Interviewer: The target is a DUF6057 family protein from Parabacteroides: MEENPLNKAALDYTIGTLLLSKDLPAIKTFVERFSGTEVLPALPEPLQQAVISYAEHDPEYCRKYGVTDKVLSEFSIFKQRVLGLRHARQNVATGIADYQPTFWYYLILSK

The starting minibinder is: SENLTPEEDEAQEEDAKEKIEFYAPRVKKRSIEELEKTKKGAKVLSEEFKDNRKMRRMFRFFLELLDKIIEEKKAQ

Co-folded model of the target and the binder:
């Protein structure tokens, strides 16, 4: 029985903390628990990007948990660019600099 | 496979602390009242992750950051 409604500020900081951790299993647990509830009726874009990261090959799962077709399409473009850069032996960080605001950039290029 | 030496464990602690300190400028912009509400919510949310060592570390440092900033604001 869930009796503890979460306030928005605490939820926002928790989402940020999860993303900073890069702990994809913990993010998965959180999304499955809270997505579509009153406190998280829609996923913010960085969280959508994280869902794709742990469920890359399951677009039906991604859509179920609120990842938009726009973000799914952007991920396909992102992946193709990274693969192309690596195939051409070009610097990935420079070649995807326009993705700096995304969780995908952070996941790939941060330690 | 997760048996850490004391040195590896300390490095993971420091990594979590450094990541959480990234939030300090954002936390400092909030009022004491807002931070107290956030602290209550974070304590509740931390229970969802009590069996996850990495997330326990992150929440511990986040709660410590909140307490630190609240105390600093009260001293102003």
């Amino acid at each position: 029985m869930e009796e503890n409604p979460l306030n928005k500020a605490a939820l926002d900081y928790t989402i940020g903390t999860l993303l900073l951790s890069k702990d994809l299993p913990a993010i998965k647990t959180f999304v499955e628990r809270f997505s579509g509830t009153e406190v998280l009726p829609a996923l913010p874009e960085p969280l959508q990007q994280a869902v794709i990261s742990y469920a890359e090959h399951d677009p039906e799962y991604c859509r179920k948990y609120g990842v938009t077709d726009k973000v799914l399409s952007e991920f396909s473009i992102f992946k193709q660019r990274v693969l192309g850069l690596r195939h051409a032996r070009q610097n990935v960080a420079t070649g995807i600099a326009d993705y700096q605001p995304t969780f995908w950039y952070y996941l790939i290029l941060s330690k | 496979s997760e048996n850490l030496t004391p040195e590896e464990d300390e490095a993971q602690e420091e990594d979590a602390k450094e990541k959480i300190e990234f939030y300090a400028p954002r936390v400092k912009k909030r009022s004491i009242e807002e931070l107290e509400k956030t602290k209550k919510g974070a304590k509740v949310l931390s229970e969802e992750f009590k069996d996850n060592r990495k997330m326990r570390r992150m929440f511990r440092f986040f709660l410590e950051l909140l307490d630190k900033i609240i105390e600093e604001k009260k001293a102003q």

Designer: All structures and binding effects here are computed predictions, not laboratory measurements.

Interviewer: What would you expect V44I, in the binder's second helix, to do to binding?

Designer: Val44 has no reliable contacts, since the starting design cannot be placed confidently on the target. Predicted binding stays about the same. The larger isoleucine leaves the placement uncertain, and the start remains the baseline.

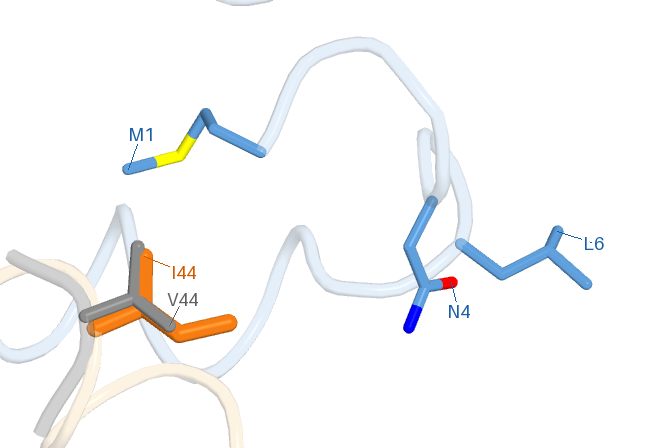
V44I near target Met1, Asn4 and Leu6, with the old side chain gray, the new one orange and target residues blue. These views use one predicted model apiece and draw its polar contacts as dashes; some don't hold up in repeat predictions, and the text doesn't count them.

Interviewer: Does F59I, in helix 3, make the binder stick better?

Designer: Phe59's partners are equally uncertain. No, predicted binding is worse. There is still no dependable pose, so contacts cannot explain why.

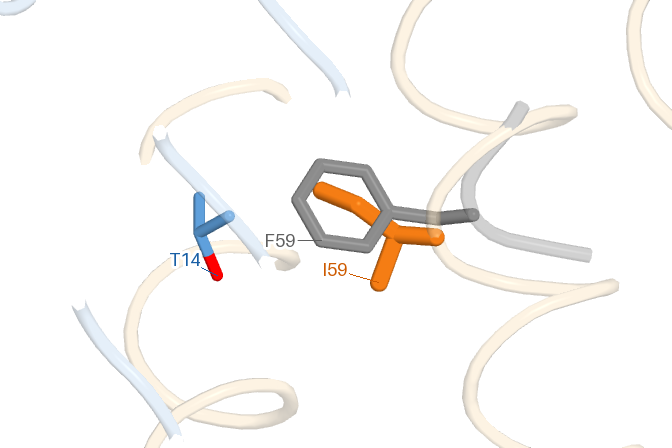
F59I beside target Thr14.

Interviewer: Is R26E, in helix 1, likely to make it stickier?

Designer: Arg26 has no assignable contacts either. Yes, it is predicted to be stickier. A defined pose appears, with Glu26 hydrogen-bonding to target Tyr13, plausibly because a carboxylate readily accepts a bond from a tyrosine hydroxyl. This becomes the baseline.

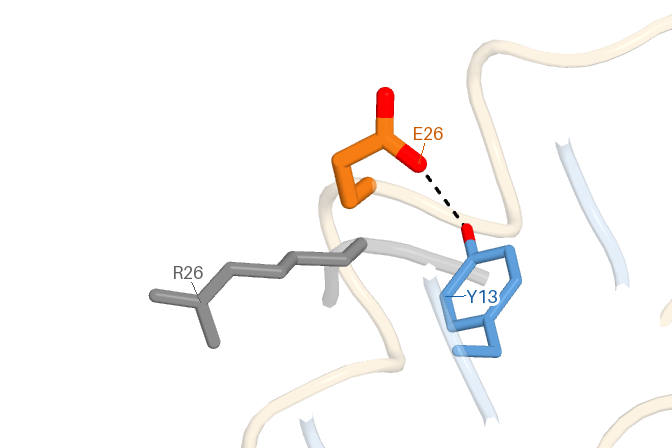
R26E beside target Tyr13.

Interviewer: What should R30E with F59Y do to binding?

Designer: Arg30, in a binder loop, hydrogen-bonds to target Tyr13, and Phe59 rests against target Thr14. The pair is predicted to weaken binding. Glu30 only grazes target Ala9 and Tyr13, while Tyr59 hydrogen-bonds to Thr14. Binder Val44 gains target Leu6, but binder Lys54 and Met58 lose target Ser21 and Leu20, respectively. Those losses may outweigh the gains.

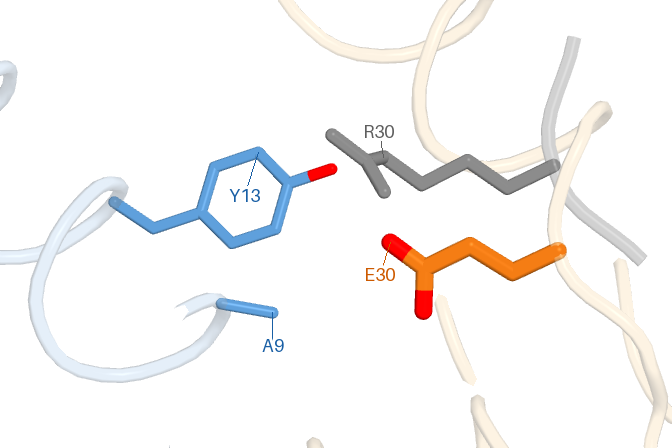
R30E near target Ala9 and Tyr13.

Interviewer: Do R30W and A42W improve binding?

Designer: Arg30 has that bond to target Tyr13, and Ala42, in helix 2, just brushes target Ala10. No, predicted binding is far worse, with no reliable pose. Two bulky tryptophans may crowd the interface, though neither can be blamed individually.

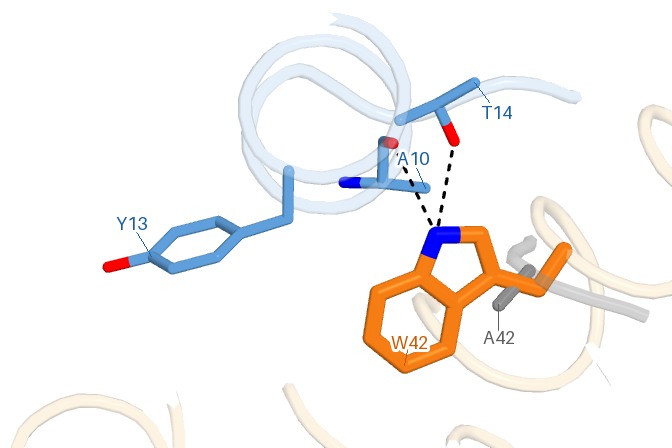
A42W near target Ala10, Tyr13 and Thr14.

Interviewer: Is F59Y alone likely to make the binder stickier?

Designer: It adds a hydroxyl to the ring lying against target Thr14. No, it is predicted to be far less sticky, and the pose becomes uncertain. Burying that hydroxyl may be costly. The drop was smaller alongside R30E, so the penalty seems to depend on context.

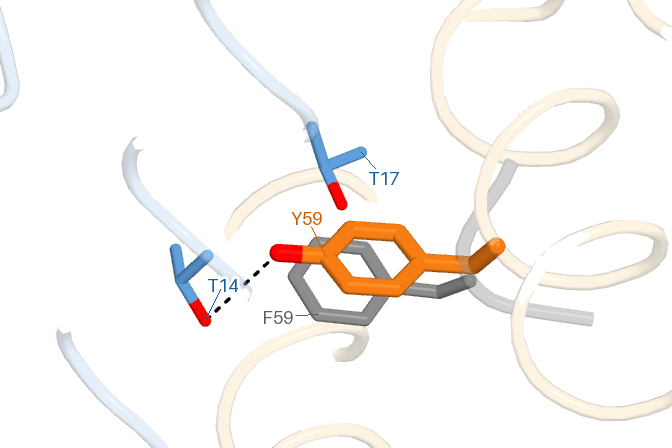
F59Y near target Thr14 and Thr17.

Interviewer: What do you expect from L45Q with N52I?

Designer: Leu45, in helix 2, nestles against target Leu6, Ala10 and Thr14, while the binder's loop residue Asn52 hydrogen-bonds to target Asp23. Predicted binding weakens greatly, and no convincing placement remains. Putting an amide in a greasy patch and removing a hydrogen-bond donor could each contribute.

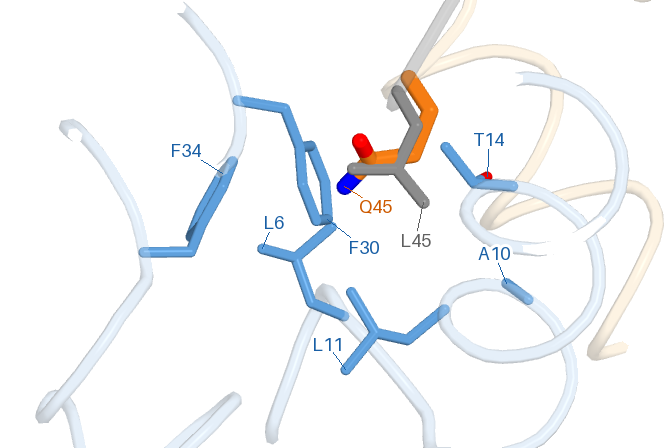
L45Q laid onto the earlier design's pose, with target Leu6, Ala10, Leu11, Thr14, Phe30 and Phe34.

Interviewer: Does combining Y23I, E26I, L45F and M55K make it stick better?

Designer: Tyr23, in helix 1, hydrogen-bonds to the target backbone at Tyr13 and Thr17 and lies against Tyr13, Gly16 and Leu20. Glu26 bonds to target Tyr13, Leu45 occupies the patch just described, and Met55, in helix 3, touches target Thr17 and Leu18. No, modelled binding is far worse, without a trustworthy pose. Lost hydrogen bonds, extra bulk and a charge beside target Leu18 are all possible causes.

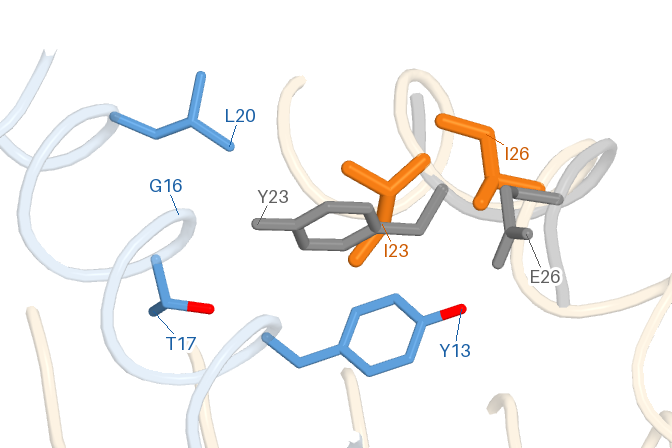
Y23I and E26I laid onto the earlier design's pose, with target Tyr13, Gly16, Thr17 and Leu20.

Interviewer: Is L45I with F59L likely to be stickier?

Designer: Both original residues meet target Thr14, and Leu45 also reaches target Leu6 and Ala10. No, it is predicted to be much less sticky, with no settled pose. Both replacements are hydrophobic, which suggests that shape matters here too.

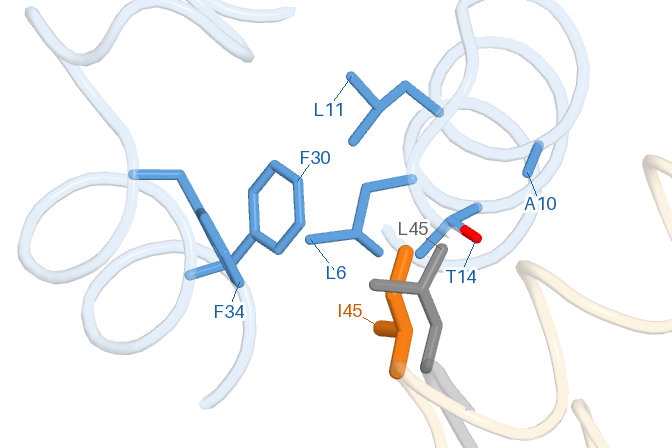
L45I among target Leu6, Ala10, Leu11, Thr14, Phe30 and Phe34.

Interviewer: What would L45I do by itself?

Designer: It changes only the leucine against target Leu6, Ala10 and Thr14. Binding is expected to weaken, and the placement is again unreliable. Isoleucine branches closer to the backbone and may fit this helical site poorly. The previous design fell further, suggesting that F59L added its own harm.

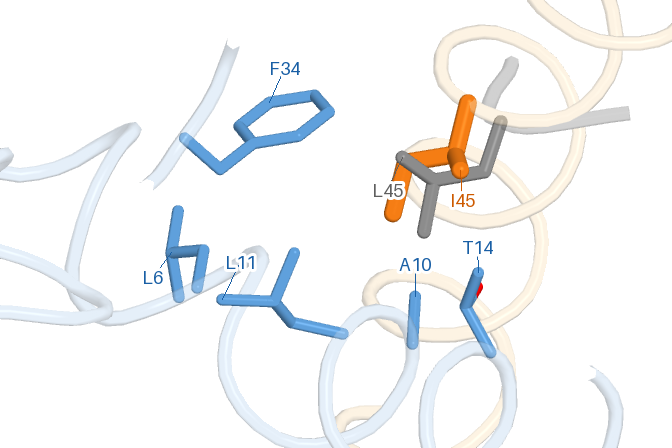
L45I among target Leu6, Ala10, Leu11, Thr14 and Phe34.

Interviewer: Do E48Q and M55Y help it stick?

Designer: Glu48, in helix 2, lies against target Arg33 and forms a salt bridge with it, while Met55 touches target Thr17 and Leu18. No, computed binding is far worse, and no clear pose emerges. Glutamine cannot keep the charge pairing, and tyrosine may be too bulky, but their effects cannot be separated.

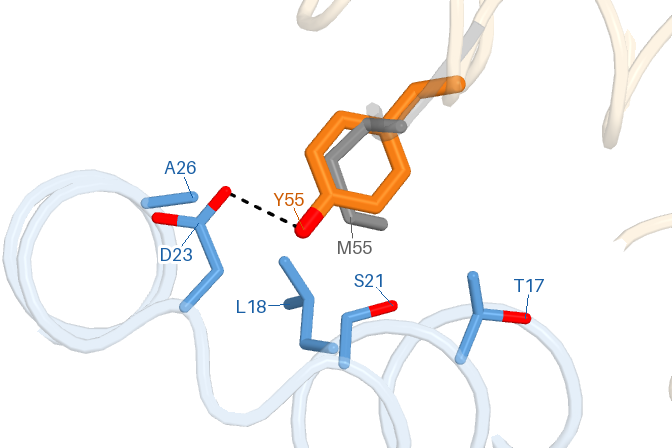
M55Y near target Thr17, Leu18, Ser21, Asp23 and Ala26.

Interviewer: Are K19A, E26K, V27G and K37H likely to make it stickier?

Designer: In helix 1, Lys19 touches target Leu20 and bonds to its backbone, while Glu26 and Val27 engage target Tyr13. The backbone of Lys37, in helix 2, bonds to target Asn7. No, it is predicted to be less sticky, with uncertain placement. Trimming two side chains and reversing a charge may loosen helix 1's hold, and glycine could destabilize the helix itself.

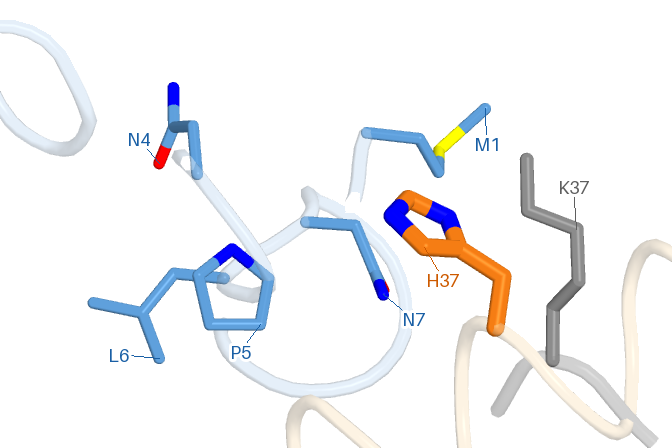
K37H near target Met1, Asn4, Pro5, Leu6 and Asn7.

Interviewer: How would you expect G41A with K54T to affect binding?

Designer: Gly41, in helix 2, skims target Pro5, Asn7 and Ala10. Lys54, in helix 3, leans on target Ser21 and bonds to its backbone. Predicted binding weakens. Ala41 meets target Asn7, but Thr54 hardly reaches target Ser21. Binder Ile20 and Thr38 gain contacts, while binder Tyr23 loses target Thr17 and Leu20, and binder Val27 loses target Tyr13. A short, branched threonine may cover Ser21 poorly, though neither edit is isolated.

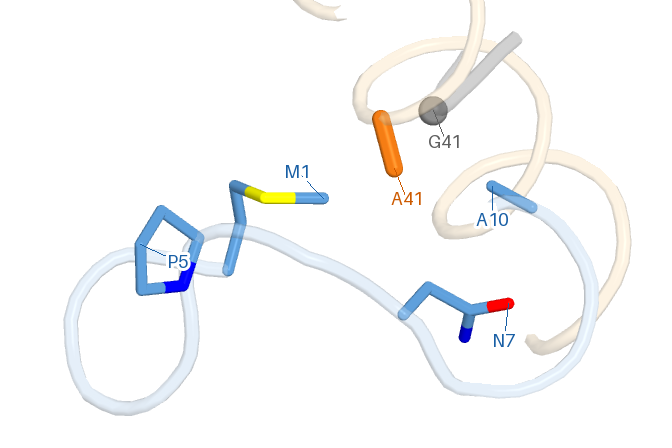
G41A near target Met1, Pro5, Asn7 and Ala10.

Interviewer: Does Y23V with K54N make the binder stick better?

Designer: Binder Tyr23 spans target Tyr13, Gly16 and Leu20 and bonds to the target backbone, while binder Lys54 holds target Ser21. No, predicted binding is far worse, and the binder has no dependable placement. Valine probably cannot cover the surface the ring covers, and asparagine may be too short to lie along Ser21, but either could be responsible.

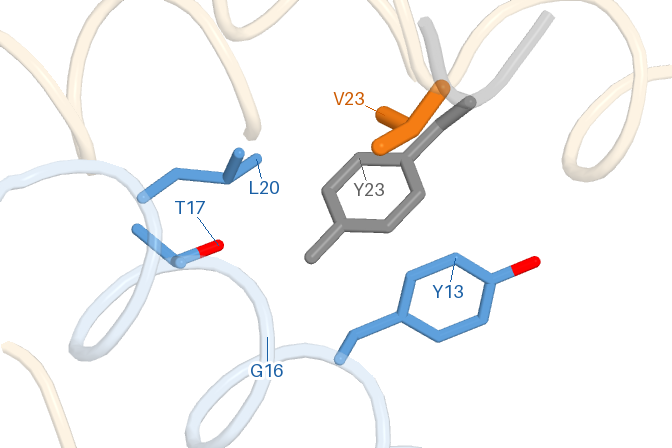
Y23V near target Tyr13, Gly16, Thr17 and Leu20.

Interviewer: Is R30M with K54L likely to make it stickier?

Designer: Both old side chains make hydrogen bonds, Arg30 to target Tyr13 and Lys54 to the backbone of target Ser21. Yes, predicted binding improves, and both edits enter the baseline. Those bonds disappear: Met30 only brushes target Ala9, and Leu54 sits against target Ser21. Binder Ile20 gains target Tyr13, and binder Thr38 gains target Ala9 and Ala10, although binder Tyr23 loses target Gly16, Thr17 and Leu20. Nonpolar packing may be worth more here than those bonds.

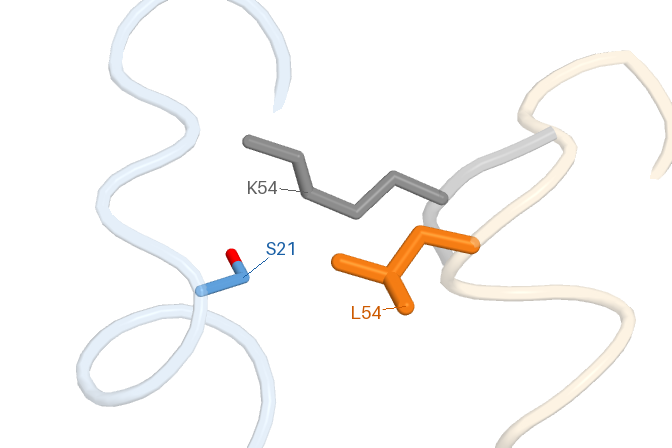
K54L beside target Ser21.

Interviewer: What would you expect Y23F with L54Y to do to binding?

Designer: In the baseline, Tyr23 now rests on target Tyr13 and Leu54 on target Ser21. The pair is predicted to strengthen binding and is carried forward. Phe23 spreads across target Tyr13, Gly16 and Leu20, and Tyr54 covers target Thr17 as well as Ser21. Binder Lys37 settles against target Asn7, while binder Leu45 loses target Phe34. Shedding the hydroxyl may let the ring at 23 lie closer, and the ring at 54 offers more surface, though their shares are unknown.

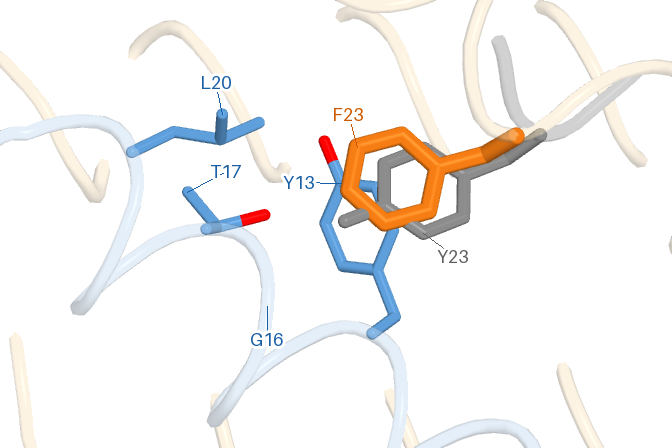
Y23F near target Tyr13, Gly16, Thr17 and Leu20.

Interviewer: Do F22L, G41T, N52K and M55L make it stick better?

Designer: Phe22, in helix 1, has no lasting contact with the target, and Gly41 only grazes target Ala10. Asn52 hydrogen-bonds to target Asp23, and Met55 touches target Thr17 and Leu18. Yes, modelled binding improves, and this becomes the baseline. Leu22 still has no steady partner, but Thr41 hydrogen-bonds to target Asn7 and rests on Ala10. Lys52 lies along target Asp23 and Ala26, forming a salt bridge with the aspartate, and Leu55 meets target Leu18, Ser21 and Asp23.

Binder Val27, Phe49 and Met58 gain target Tyr13, Ala26 and Leu20, respectively, while binder Ile20, Met30 and Lys37 give up packing against target Tyr13, Ala9 and Asn7. The new charge pair and the filled space at 41 are plausible reasons, but no single edit can take the credit.

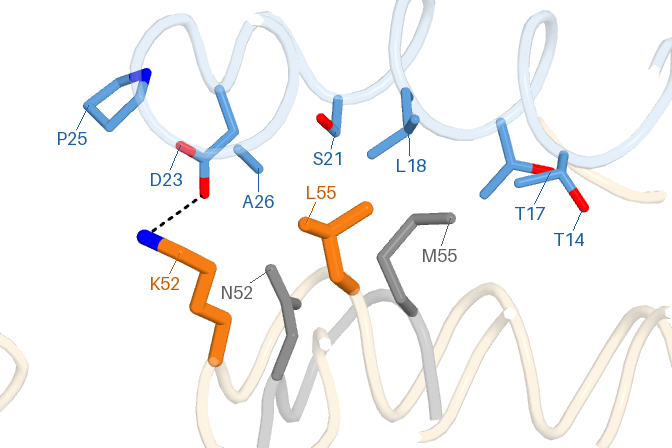
M55L and N52K near target Thr14, Thr17, Leu18, Ser21, Asp23, Pro25 and Ala26.

Interviewer: Are K37R, L45F, F49T and F59L likely to make it stickier?

Designer: Lys37 bonds through its backbone to target Asn7, and Leu45 touches target Thr14 and Phe34. Phe49, also in helix 2, sits among target Leu18, Ala26 and Phe30, and binder Phe59 covers target Thr14 and Thr17. No, it is predicted to be far less sticky, with no reliable pose. Resizing three hydrophobic side chains at once probably spoils the fit, and the baseline stays.

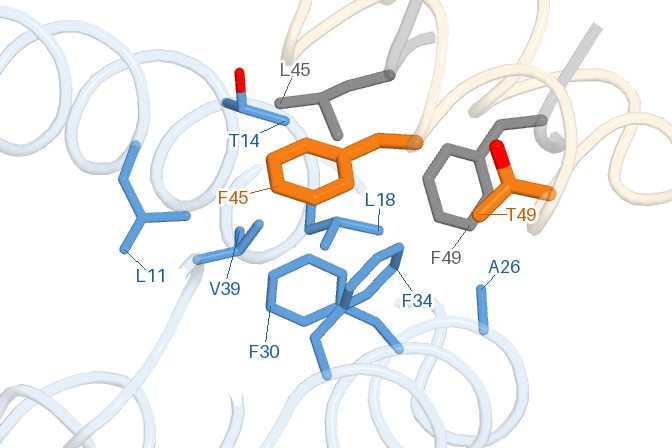
L45F and F49T near target Leu11, Thr14, Leu18, Ala26, Phe30, Phe34 and Val39.

Interviewer: Which design is best overall?

Designer: The one carrying F22L, Y23F, R26E, R30M, G41T, N52K, K54Y and M55L. It is predicted to bind far better than the start, with a confidently modelled interface. Its sequence is: SENLTPEEDEAQEEDAKEKIELFAPEVKKMSIEELEKTKKTAKVLSEEFKDKRYLRRMFRFFLELLDKIIEEKKAQ

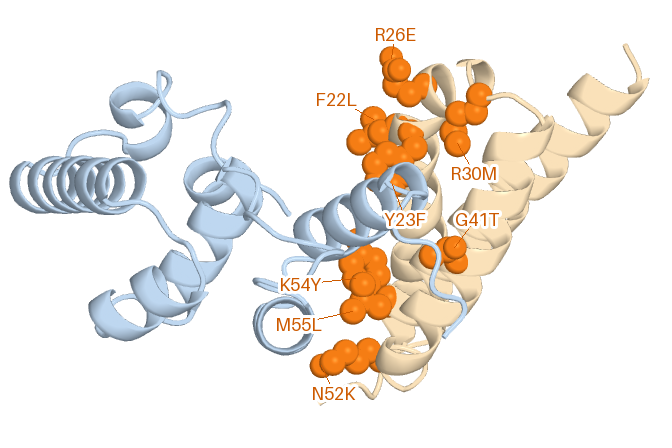
The whole final complex, with the target pale blue, the binder pale orange and side chains that differ from the start as orange spheres.

Interviewer: What does this target want from a binder?

Designer: The predictions favor closely fitted hydrophobic side chains along the target helix from Ala10 to Ser21 and against target Phe30 and Phe34. Binder Phe23, Val27 and Phe62 gather around target Tyr13, while binder Leu45 and Phe59 cover target Thr14. Binder Phe49 and Leu55 hold target Leu18, and binder Lys19 and Met58 meet target Leu20. At binder position 54, leucine and tyrosine appear in improved designs, whereas threonine and asparagine appear in poorer ones.

Around that core, the predictions favor matched polar partners: threonines at binder 38 and 41 for target Asn7, glutamate at 48 for target Arg33, and lysine at 52 for target Asp23. Glutamate is also preferred to arginine at binder 26, the only gain traced to a single edit, although its bond to target Tyr13 is not among the final contacts.

The clearest things to avoid are isoleucine at binder 45 and isoleucine or tyrosine at 59, each predicted to weaken binding alone. Combined edits also argue, less directly, against losing the rings at 23 and 49, placing lysine or tyrosine at 55, or adding tryptophans at 30 and 42.